# Minibinder design against a DUF4178 domain-containing protein

Target, a DUF4178 domain-containing protein: MRYKIGDQVKVRRDLVVGRDYNGYTFLSEMEKCRGKILFVFDYIEGGYKLTNAPITWTEEMFETLDVKGLNSLENGMTCELRDGVICKLLENGYGTYFLHKNGILSTDLDEEYYDDLTSRSDSDNDIMKISVSDNPFDFTHGAIIWEREEAVEMTLDEIEEALGYKVKIVGS

Starting binder: SELTEAEKAALRAQKAEELQIMINIAENEKKKMPDEIKKQIQDLIDGLKEAAKNAGDDFAALDEILKDAYDKLIKILAQ

A model of the two together, with the target as the first chain:
């Protein structure tokens, strides 16, 4: 499941009553939730239960960011870096910057980041998670709209323990 | 539905921190700007401080005031 219990999600504003979204139908009882940020409190087969919301939700019903470059980023987005630092994004007339809790803008992202949101100079600064909230000054995660997926580094013994059987690494 | 005194105190501290962050951003950006933009940012800061003072413990109003100030600053900086 992409979202964890306790995560926030933002319900898409363009959901259509009666339409199927990954095996679950968006119903009239759910339409009051359009555009709202809600919390995941449980899972159900292929879907989620959200706090103060009826019925069953799927990730197709939630806002997500399709990153195709730095211009996909918007003001007020919350970024978590690989080292755990949490910043906001702010675009001024000169560029896109990280906003820190002390009110300082740093790091011209157009100069210092690749389009895949990795840092040109320090992998500890790679952007790992992006969220949105209604409060641009809340430096905690809001509704998660993007998260970096990376391979987990494991020893052969760790892989075999997780799988429950022996494996060999073969060349491609 | 009703906030405890501890919850009110936590919200006051949170909103005070957010207000200070907004003021810090505006002050830092003002320093970089030509005089006509400096004046616009100063007017925004002054208005923000006055609106926040008048809102007191109306936390919903404070949220709207802070968001409005942020949106105005973004527009000023984009011109």
């Amino acid at each position: 499941m992409r979202y964890k219990i306790g995560d926030q999600v933002k319900v898409r504003r363009d959901l259509v009553v009666g339409r199927d979204y990954n095996g679950y139908t968006f119903l009239s009882e759910m339409e009051k939730c359009r555009g709202k940020i809600l919390f995941v409190f449980d899972y159900i087969e292929g879907g989620y239960k959200l706090t103060n919301a009826p019925i069953t939700w799927t990730e197709e019903m939630f806002e997500t960011l399709d990153v195709k470059g730095l211009n996909s980023l918007e003001n007020g987005m919350t970024c978590e870096l690989r080292d755990g630092v949490i910043c906001k994004l702010l675009e001024n007339g000169y560029g896109t910057y990280f906003l820190h809790k002390n009110g300082i803008l740093s790091t011209d992202l157009d100069e210092e980041y690749y389009d895949d949101l990795t840092s040109r100079s320090d992998s500890d600064n790679d952007i790992m998670k992006i969220s949105v909230s209604d409060n641009p000054f809340d430096f905690t995660h809001g509704a998660i709209i993007w998260e970096r997926e990376e391979a987990v580094e494991m020893t052969l013994d760790e892989i075999e323990e997780a799988l429950g059987y022996k494996v060999k690494i073969v060349g491609s | 539905s009703e906030l405890t005194e501890a919850e009110k105190a936590a919200l006051r501290a949170q909103k005070a921190e957010e207000l200070q962050i907004m003021i810090n951003i505006a002050e830092n950006e003002k320093k970089k700007m030509p005089d006509e933009i400096k004046k616009q940012i100063q007017d925004l800061i002054d208005g923000l401080k006055e609106a926040a003072k008048n809102a007191g413990d109306d936390f919903a109003a404070l949220d709207e005031i802070l968001k409005d100030a942020y949106d105005k600053l973004i527009k000023i900086l984009a011109q």

All structures and outcomes here were predicted by computer, and none was measured in an experiment.

## Step 1: M22F/N24L/I25H

These swaps in the binder's first helix came out far behind the starting design in the prediction. M22 had rested against target F137, N24 had hydrogen-bonded to the backbone of target N102, and I25 had packed against target L99 and G103. The variant could not be placed reliably on the target. Leucine cannot make that side-chain hydrogen bond, and histidine brings polarity to a greasy contact, but no single swap could be blamed. The starting design remained the current lead.

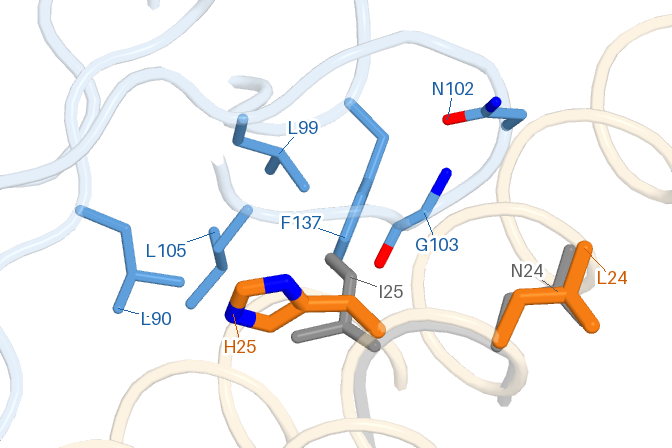
I25H and N24L overlaid on the earlier pose near target L99, N102, G103 and F137, with old side chains gray, new ones orange and target residues blue. Throughout, dashed lines are the polar contacts of just the one model drawn; only those that persist from model to model count as bonds in the text.

## Step 2: L77I

L77I came out behind the current lead in the prediction. In the binder's third helix, isoleucine kept leucine's packing against target N92 and its backbone hydrogen bond with target G93. However, binder I74 lost contact with target N75. Branching closer to the backbone may have nudged this end of the helix.

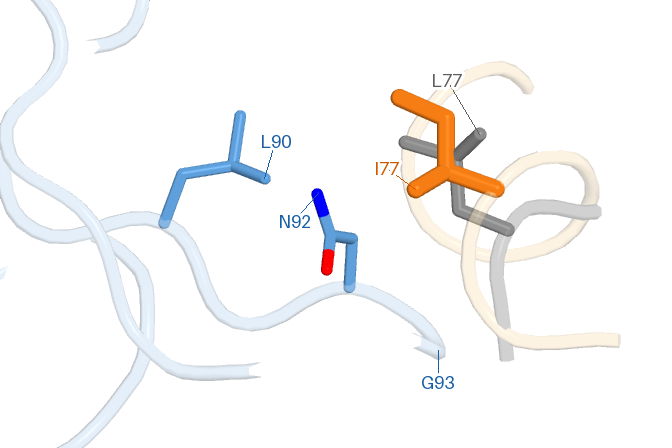
L77I beside target L90, N92 and G93.

## Step 3: E18S

The prediction put E18S far behind. In the first helix, glutamate had hydrogen-bonded to target N135 and lain against target F137, whereas the serine variant had no dependable pose. Serine is small and uncharged, and may have offered too little to this edge of the site.

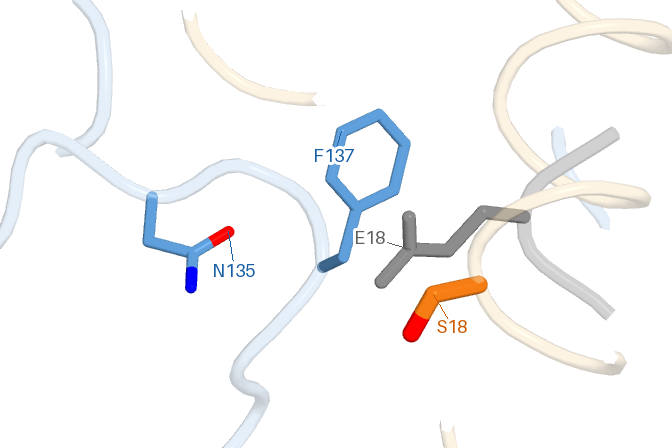
E18S with target N135 and F137.

## Step 4: E29L

With E29L, the design fell behind in the prediction. Leucine preserved this first-helix position's packing against target L105 but gave up the hydrogen bond to target N92. Glutamate probably suited the spot because its carbon stem could touch the leucine while its tip accepted a bond from the asparagine.

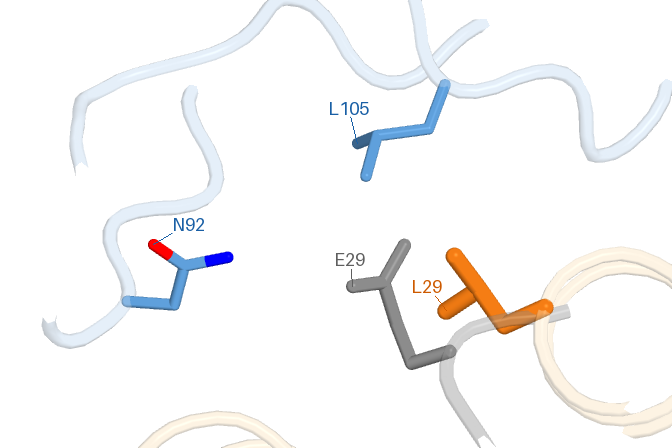
E29L between target N92 and L105.

## Step 5: E29R

Arginine at the same position came out far behind in the prediction. No convincing complex formed to replace glutamate's contacts with target N92 and L105. Like leucine, arginine is no substitute for a hydrogen-bond acceptor, and its length and reversed charge may have added to the cost.

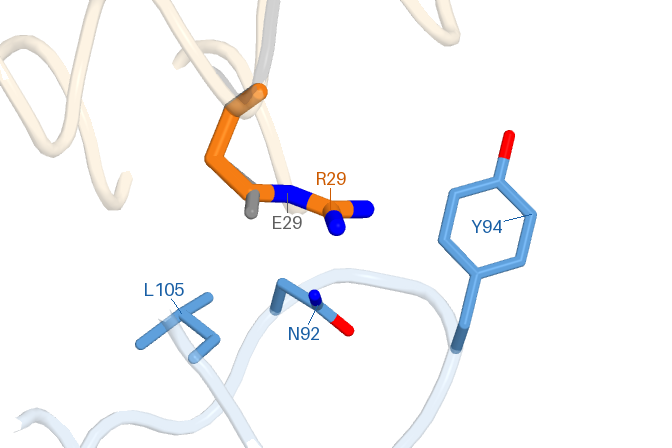
E29R superimposed on the earlier pose, with target N92, Y94 and L105.

## Step 6: L66M

L66M trailed far behind in the prediction. Leucine had packed against target F137 from the third helix, and with methionine the binder's position became uncertain. Both are hydrophobic, so the compact, branched shape of leucine may have mattered, though the contacts did not explain so large a loss.

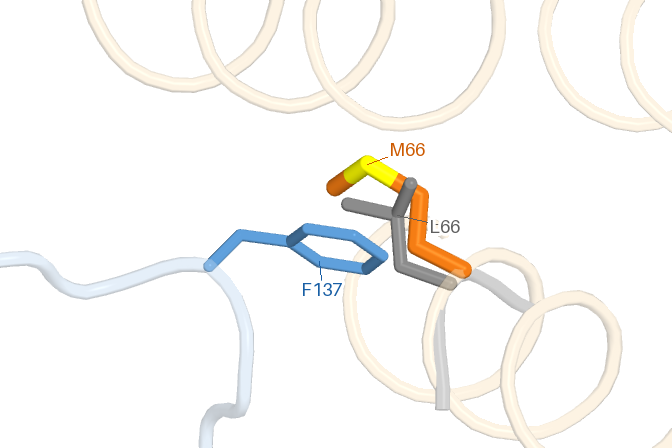
L66M next to target F137.

## Step 7: Y70F

The prediction placed Y70F behind the current lead. This third-helix tyrosine had packed against target P136 and F137, and removing its hydroxyl left no trustworthy pose. The hydroxyl had shown no hydrogen bond across the interface, so the cause was unclear.

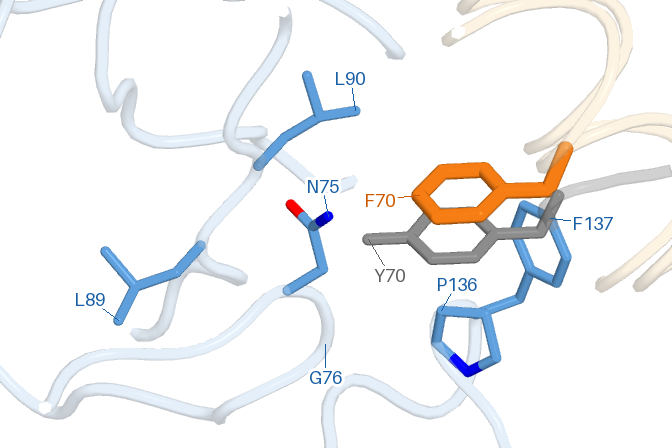
Y70F among target N75, L90, P136 and F137.

## Step 8: M22P

M22P came out far behind in the prediction. Methionine had reached target F137, while the proline variant found no reliable placement. Proline lacks a backbone amide hydrogen and tends to kink a helix, so it probably disturbed the first helix as well as removing a hydrophobic contact.

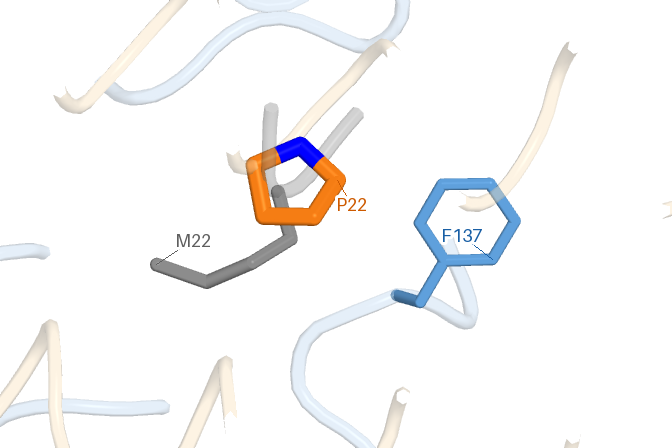
M22P facing target F137.

## Step 9: N24Y

Swapping in N24Y left the design far behind in the prediction. Asparagine had hydrogen-bonded to the target's backbone at N102, and the tyrosine variant could not be positioned with confidence. Tyrosine carries its polar group much farther out, probably too far to serve the same loop.

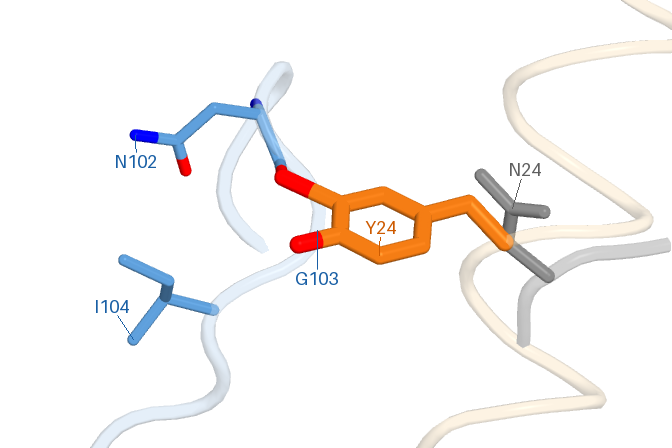
N24Y by target N102, G103 and I104.

## Step 10: N24H

N24H also finished far behind in the prediction, again without a credible pose. Histidine is closer in size to asparagine and can form hydrogen bonds, yet it did not stand in for it. Together, the swaps at this position suggested that the backbone of target N102 called for the particular reach and geometry of a small amide.

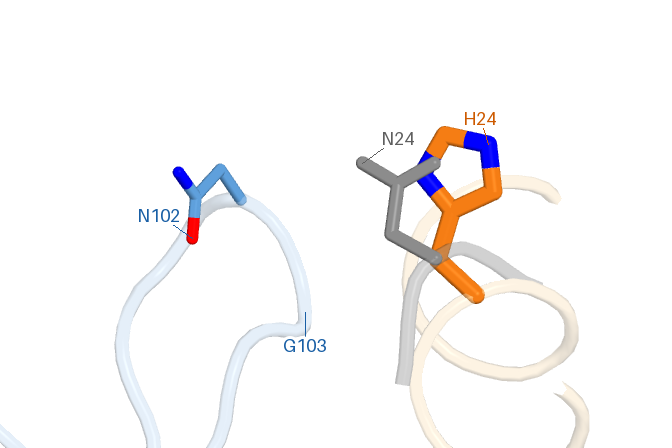
N24H alongside target N102 and G103.

## Step 11: E18D

E18D came out ahead in the prediction and became the current lead. Aspartate still packed against target F137, though glutamate's hydrogen bond to target N135 was gone, and binder K67 gained contact with target P136. That hydrogen bond therefore seemed dispensable. Given the result with serine, a short acidic side chain may have retained enough bulk or charge while letting the helices settle more closely.

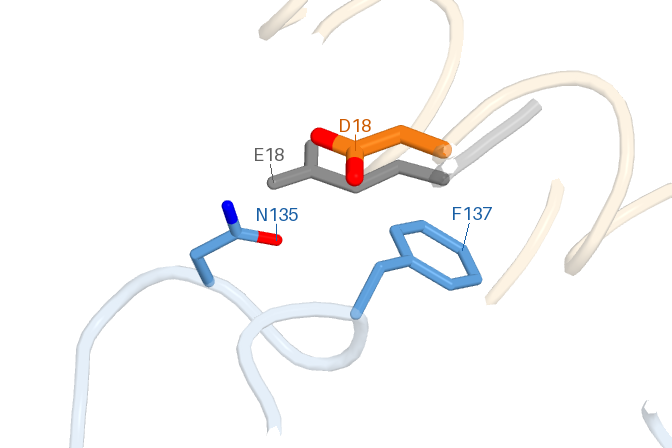
E18D near target N135 and F137.

## Step 12: I74Y

In the prediction, I74Y landed far behind the current lead. Isoleucine in the third helix had packed against target N75 and L90, and the tyrosine variant had no well-defined pose. With the rest of the binder unchanged, the larger ring may have been hard to accommodate there.

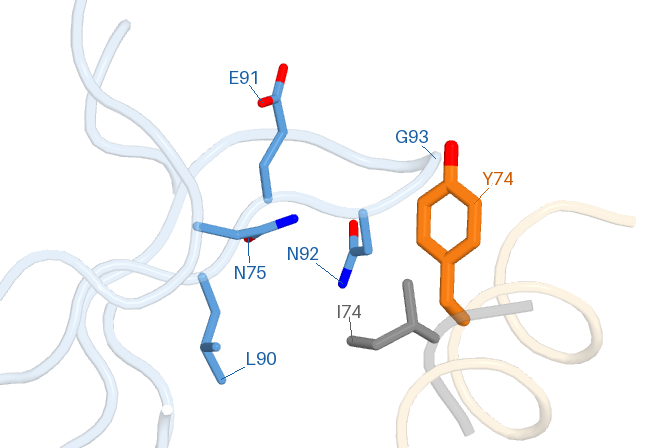
I74Y with target N75, L90, E91, N92 and G93.

## Step 13: I21L

I21L moved ahead in the prediction and joined E18D in the current lead. In the first helix, leucine touched target K101 and F137 just as isoleucine had, while binder E17 lost its salt bridge to target K101. The contacts did not account for the gain, although leucine's greater preference for helices may have helped.

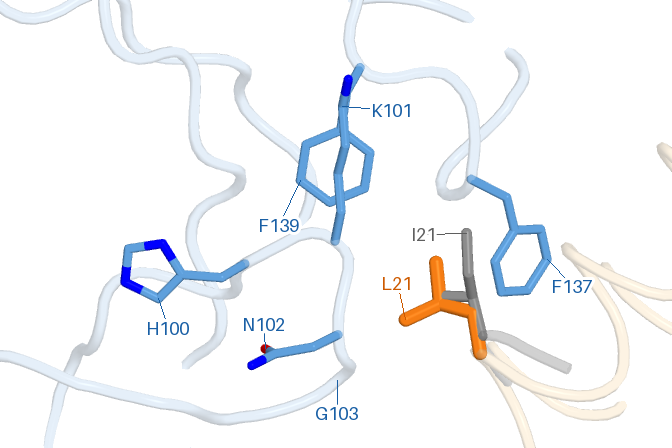
I21L among target K101, F137 and F139.

## Step 14: I25V/M33Q/L77F

This combination came out far behind in the prediction and gave no reliable complex. Binder I25 had packed against target L99 and G103, the loop residue M33 against target Y94, and L77 against target N92. The swaps made the first smaller, the second more polar and the third bulkier. Any of these could have spoiled the fit.

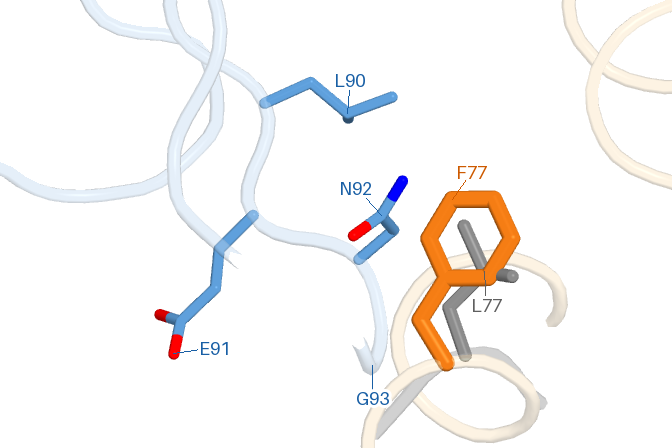
L77F near target L90, E91, N92 and G93.

## Step 15: D18S/N28L/K32L

The prediction left these first-helix swaps far behind, with the pose unresolved. D18 had packed against target F137, N28 had hydrogen-bonded to the backbone of target G103, and K32 had made a hydrogen bond involving backbone with target Y94. Serine at position 18 had already fared poorly, and leucine could not replace the amide of N28, but their separate effects here were unknown.

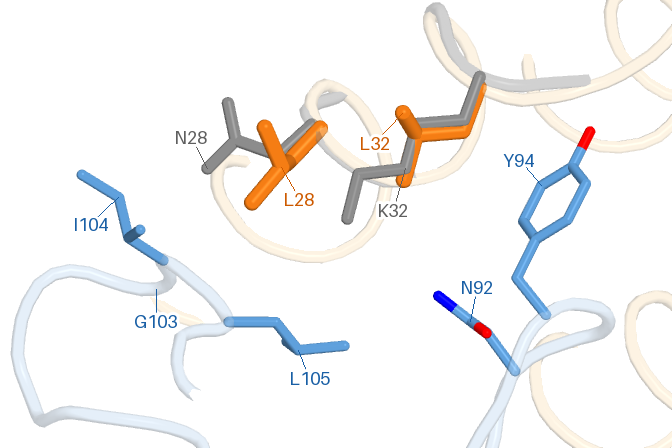
K32L and N28L laid over the earlier pose, with target N92, Y94, G103 and L105.

## Step 16: L21I/I25Y/I74Y

Together, these swaps came out ahead in the prediction and became the current lead, with E18D retained and position 21 back to isoleucine.

The binder shifted on the target. Y25 kept isoleucine's contacts with target L99 and G103 and extended to L90, L105 and F137, spreading its ring across a largely hydrophobic patch. Y74 lay along target E91, N92 and G93, where isoleucine had instead touched N75 and L90. I21 packed against target F137 and F139, in place of leucine's K101 and F137.

Elsewhere, binder E17 regained its salt bridge with target K101, and binder D18 came against target D138 despite their like charges. Binder E29 and K32 lost their hydrogen bonds to target N92 and Y94, and binder K67 left target P136.

I74Y alone had fallen far behind, so its effect appeared to depend on the surrounding sequence. One plausible reading was that Y25 took over target L90 while the shifted pose made room for Y74, but no variant tested I25Y by itself.

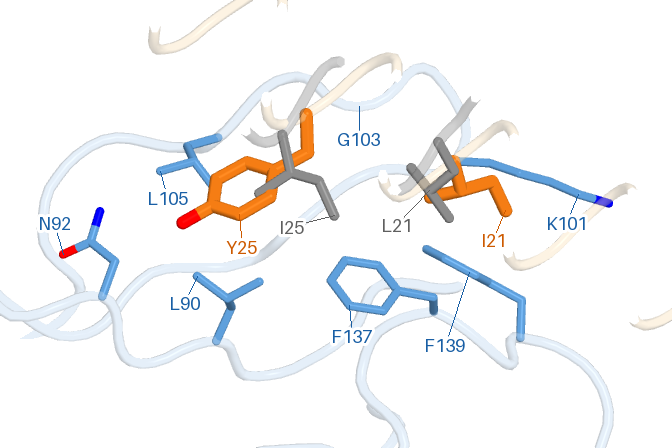
L21I and I25Y with target L90, K101, G103, L105, F137 and F139.

## Step 17: Q14K/N28P/A78G

These swaps dropped the design far behind in the prediction, leaving no dependable pose. Binder Q14 had hydrogen-bonded to target H141 and N28 to the backbone of target G103, while A78 had only grazed target G93. Proline removed the amide of N28 and probably distorted the first helix, and glycine may have loosened the end of the third. Their contributions could not be separated from that of lysine.

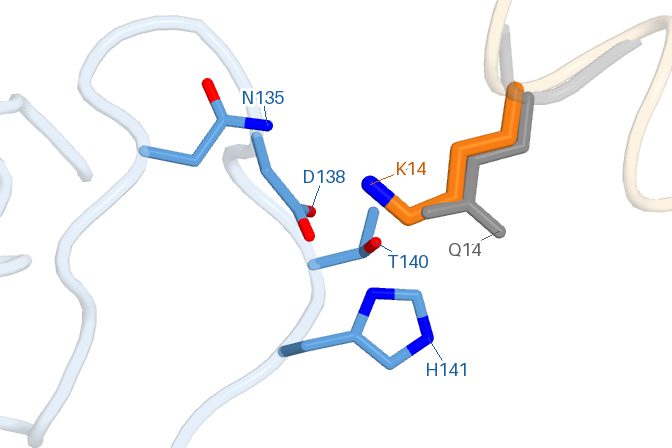
Q14K set onto the earlier pose beside target N135, D138, T140 and H141.

## The final design

The best design was the lead from step 16, which differed from the start by E18D/I25Y/I74Y. It came out far ahead of the starting binder in the prediction, with a confidently modelled interface.

Final binder: SELTEAEKAALRAQKAEDLQIMINYAENEKKKMPDEIKKQIQDLIDGLKEAAKNAGDDFAALDEILKDAYDKLYKILAQ

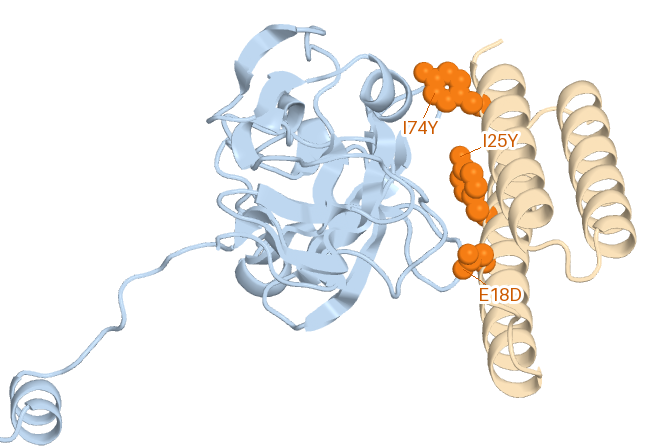
The whole final complex, with the target pale blue, the binder pale orange and side chains that differ from the start as orange spheres.

## What this target wants from a binder

The predictions favored a hydrophobic cluster around target F137, supplied by binder I21, M22, Y25, L66 and Y70. Position 21 accepted either leucine or isoleucine, depending on context, while position 66 preferred leucine to methionine. Tyrosine was preferred to phenylalanine at 70, and in the final model it hydrogen-bonded to target N75 and the backbone of E91. Tyrosines at 25 and 74, introduced together with I21, covered the patch around target L90, L99 and L105 and the stretch from E91 to G93. Binder M33 and L77 packed against target Y94.

Around this core, the predictions favored polar side chains of the right length. Aspartate did best at 18 and, in the final model, hydrogen-bonded to target N135. Binder Q14 met target H141, E17 paired with target K101, and N28 bonded to the backbone of target G103. Asparagine at 24 and glutamate at 29 beat each single replacement tried, although their original hydrogen bonds were absent from the final pose.

The predictions argued against proline in the first helix, serine at 18, aromatic rings at 24, leucine or arginine at 29, isoleucine at 77, and tyrosine at 74 without accompanying changes.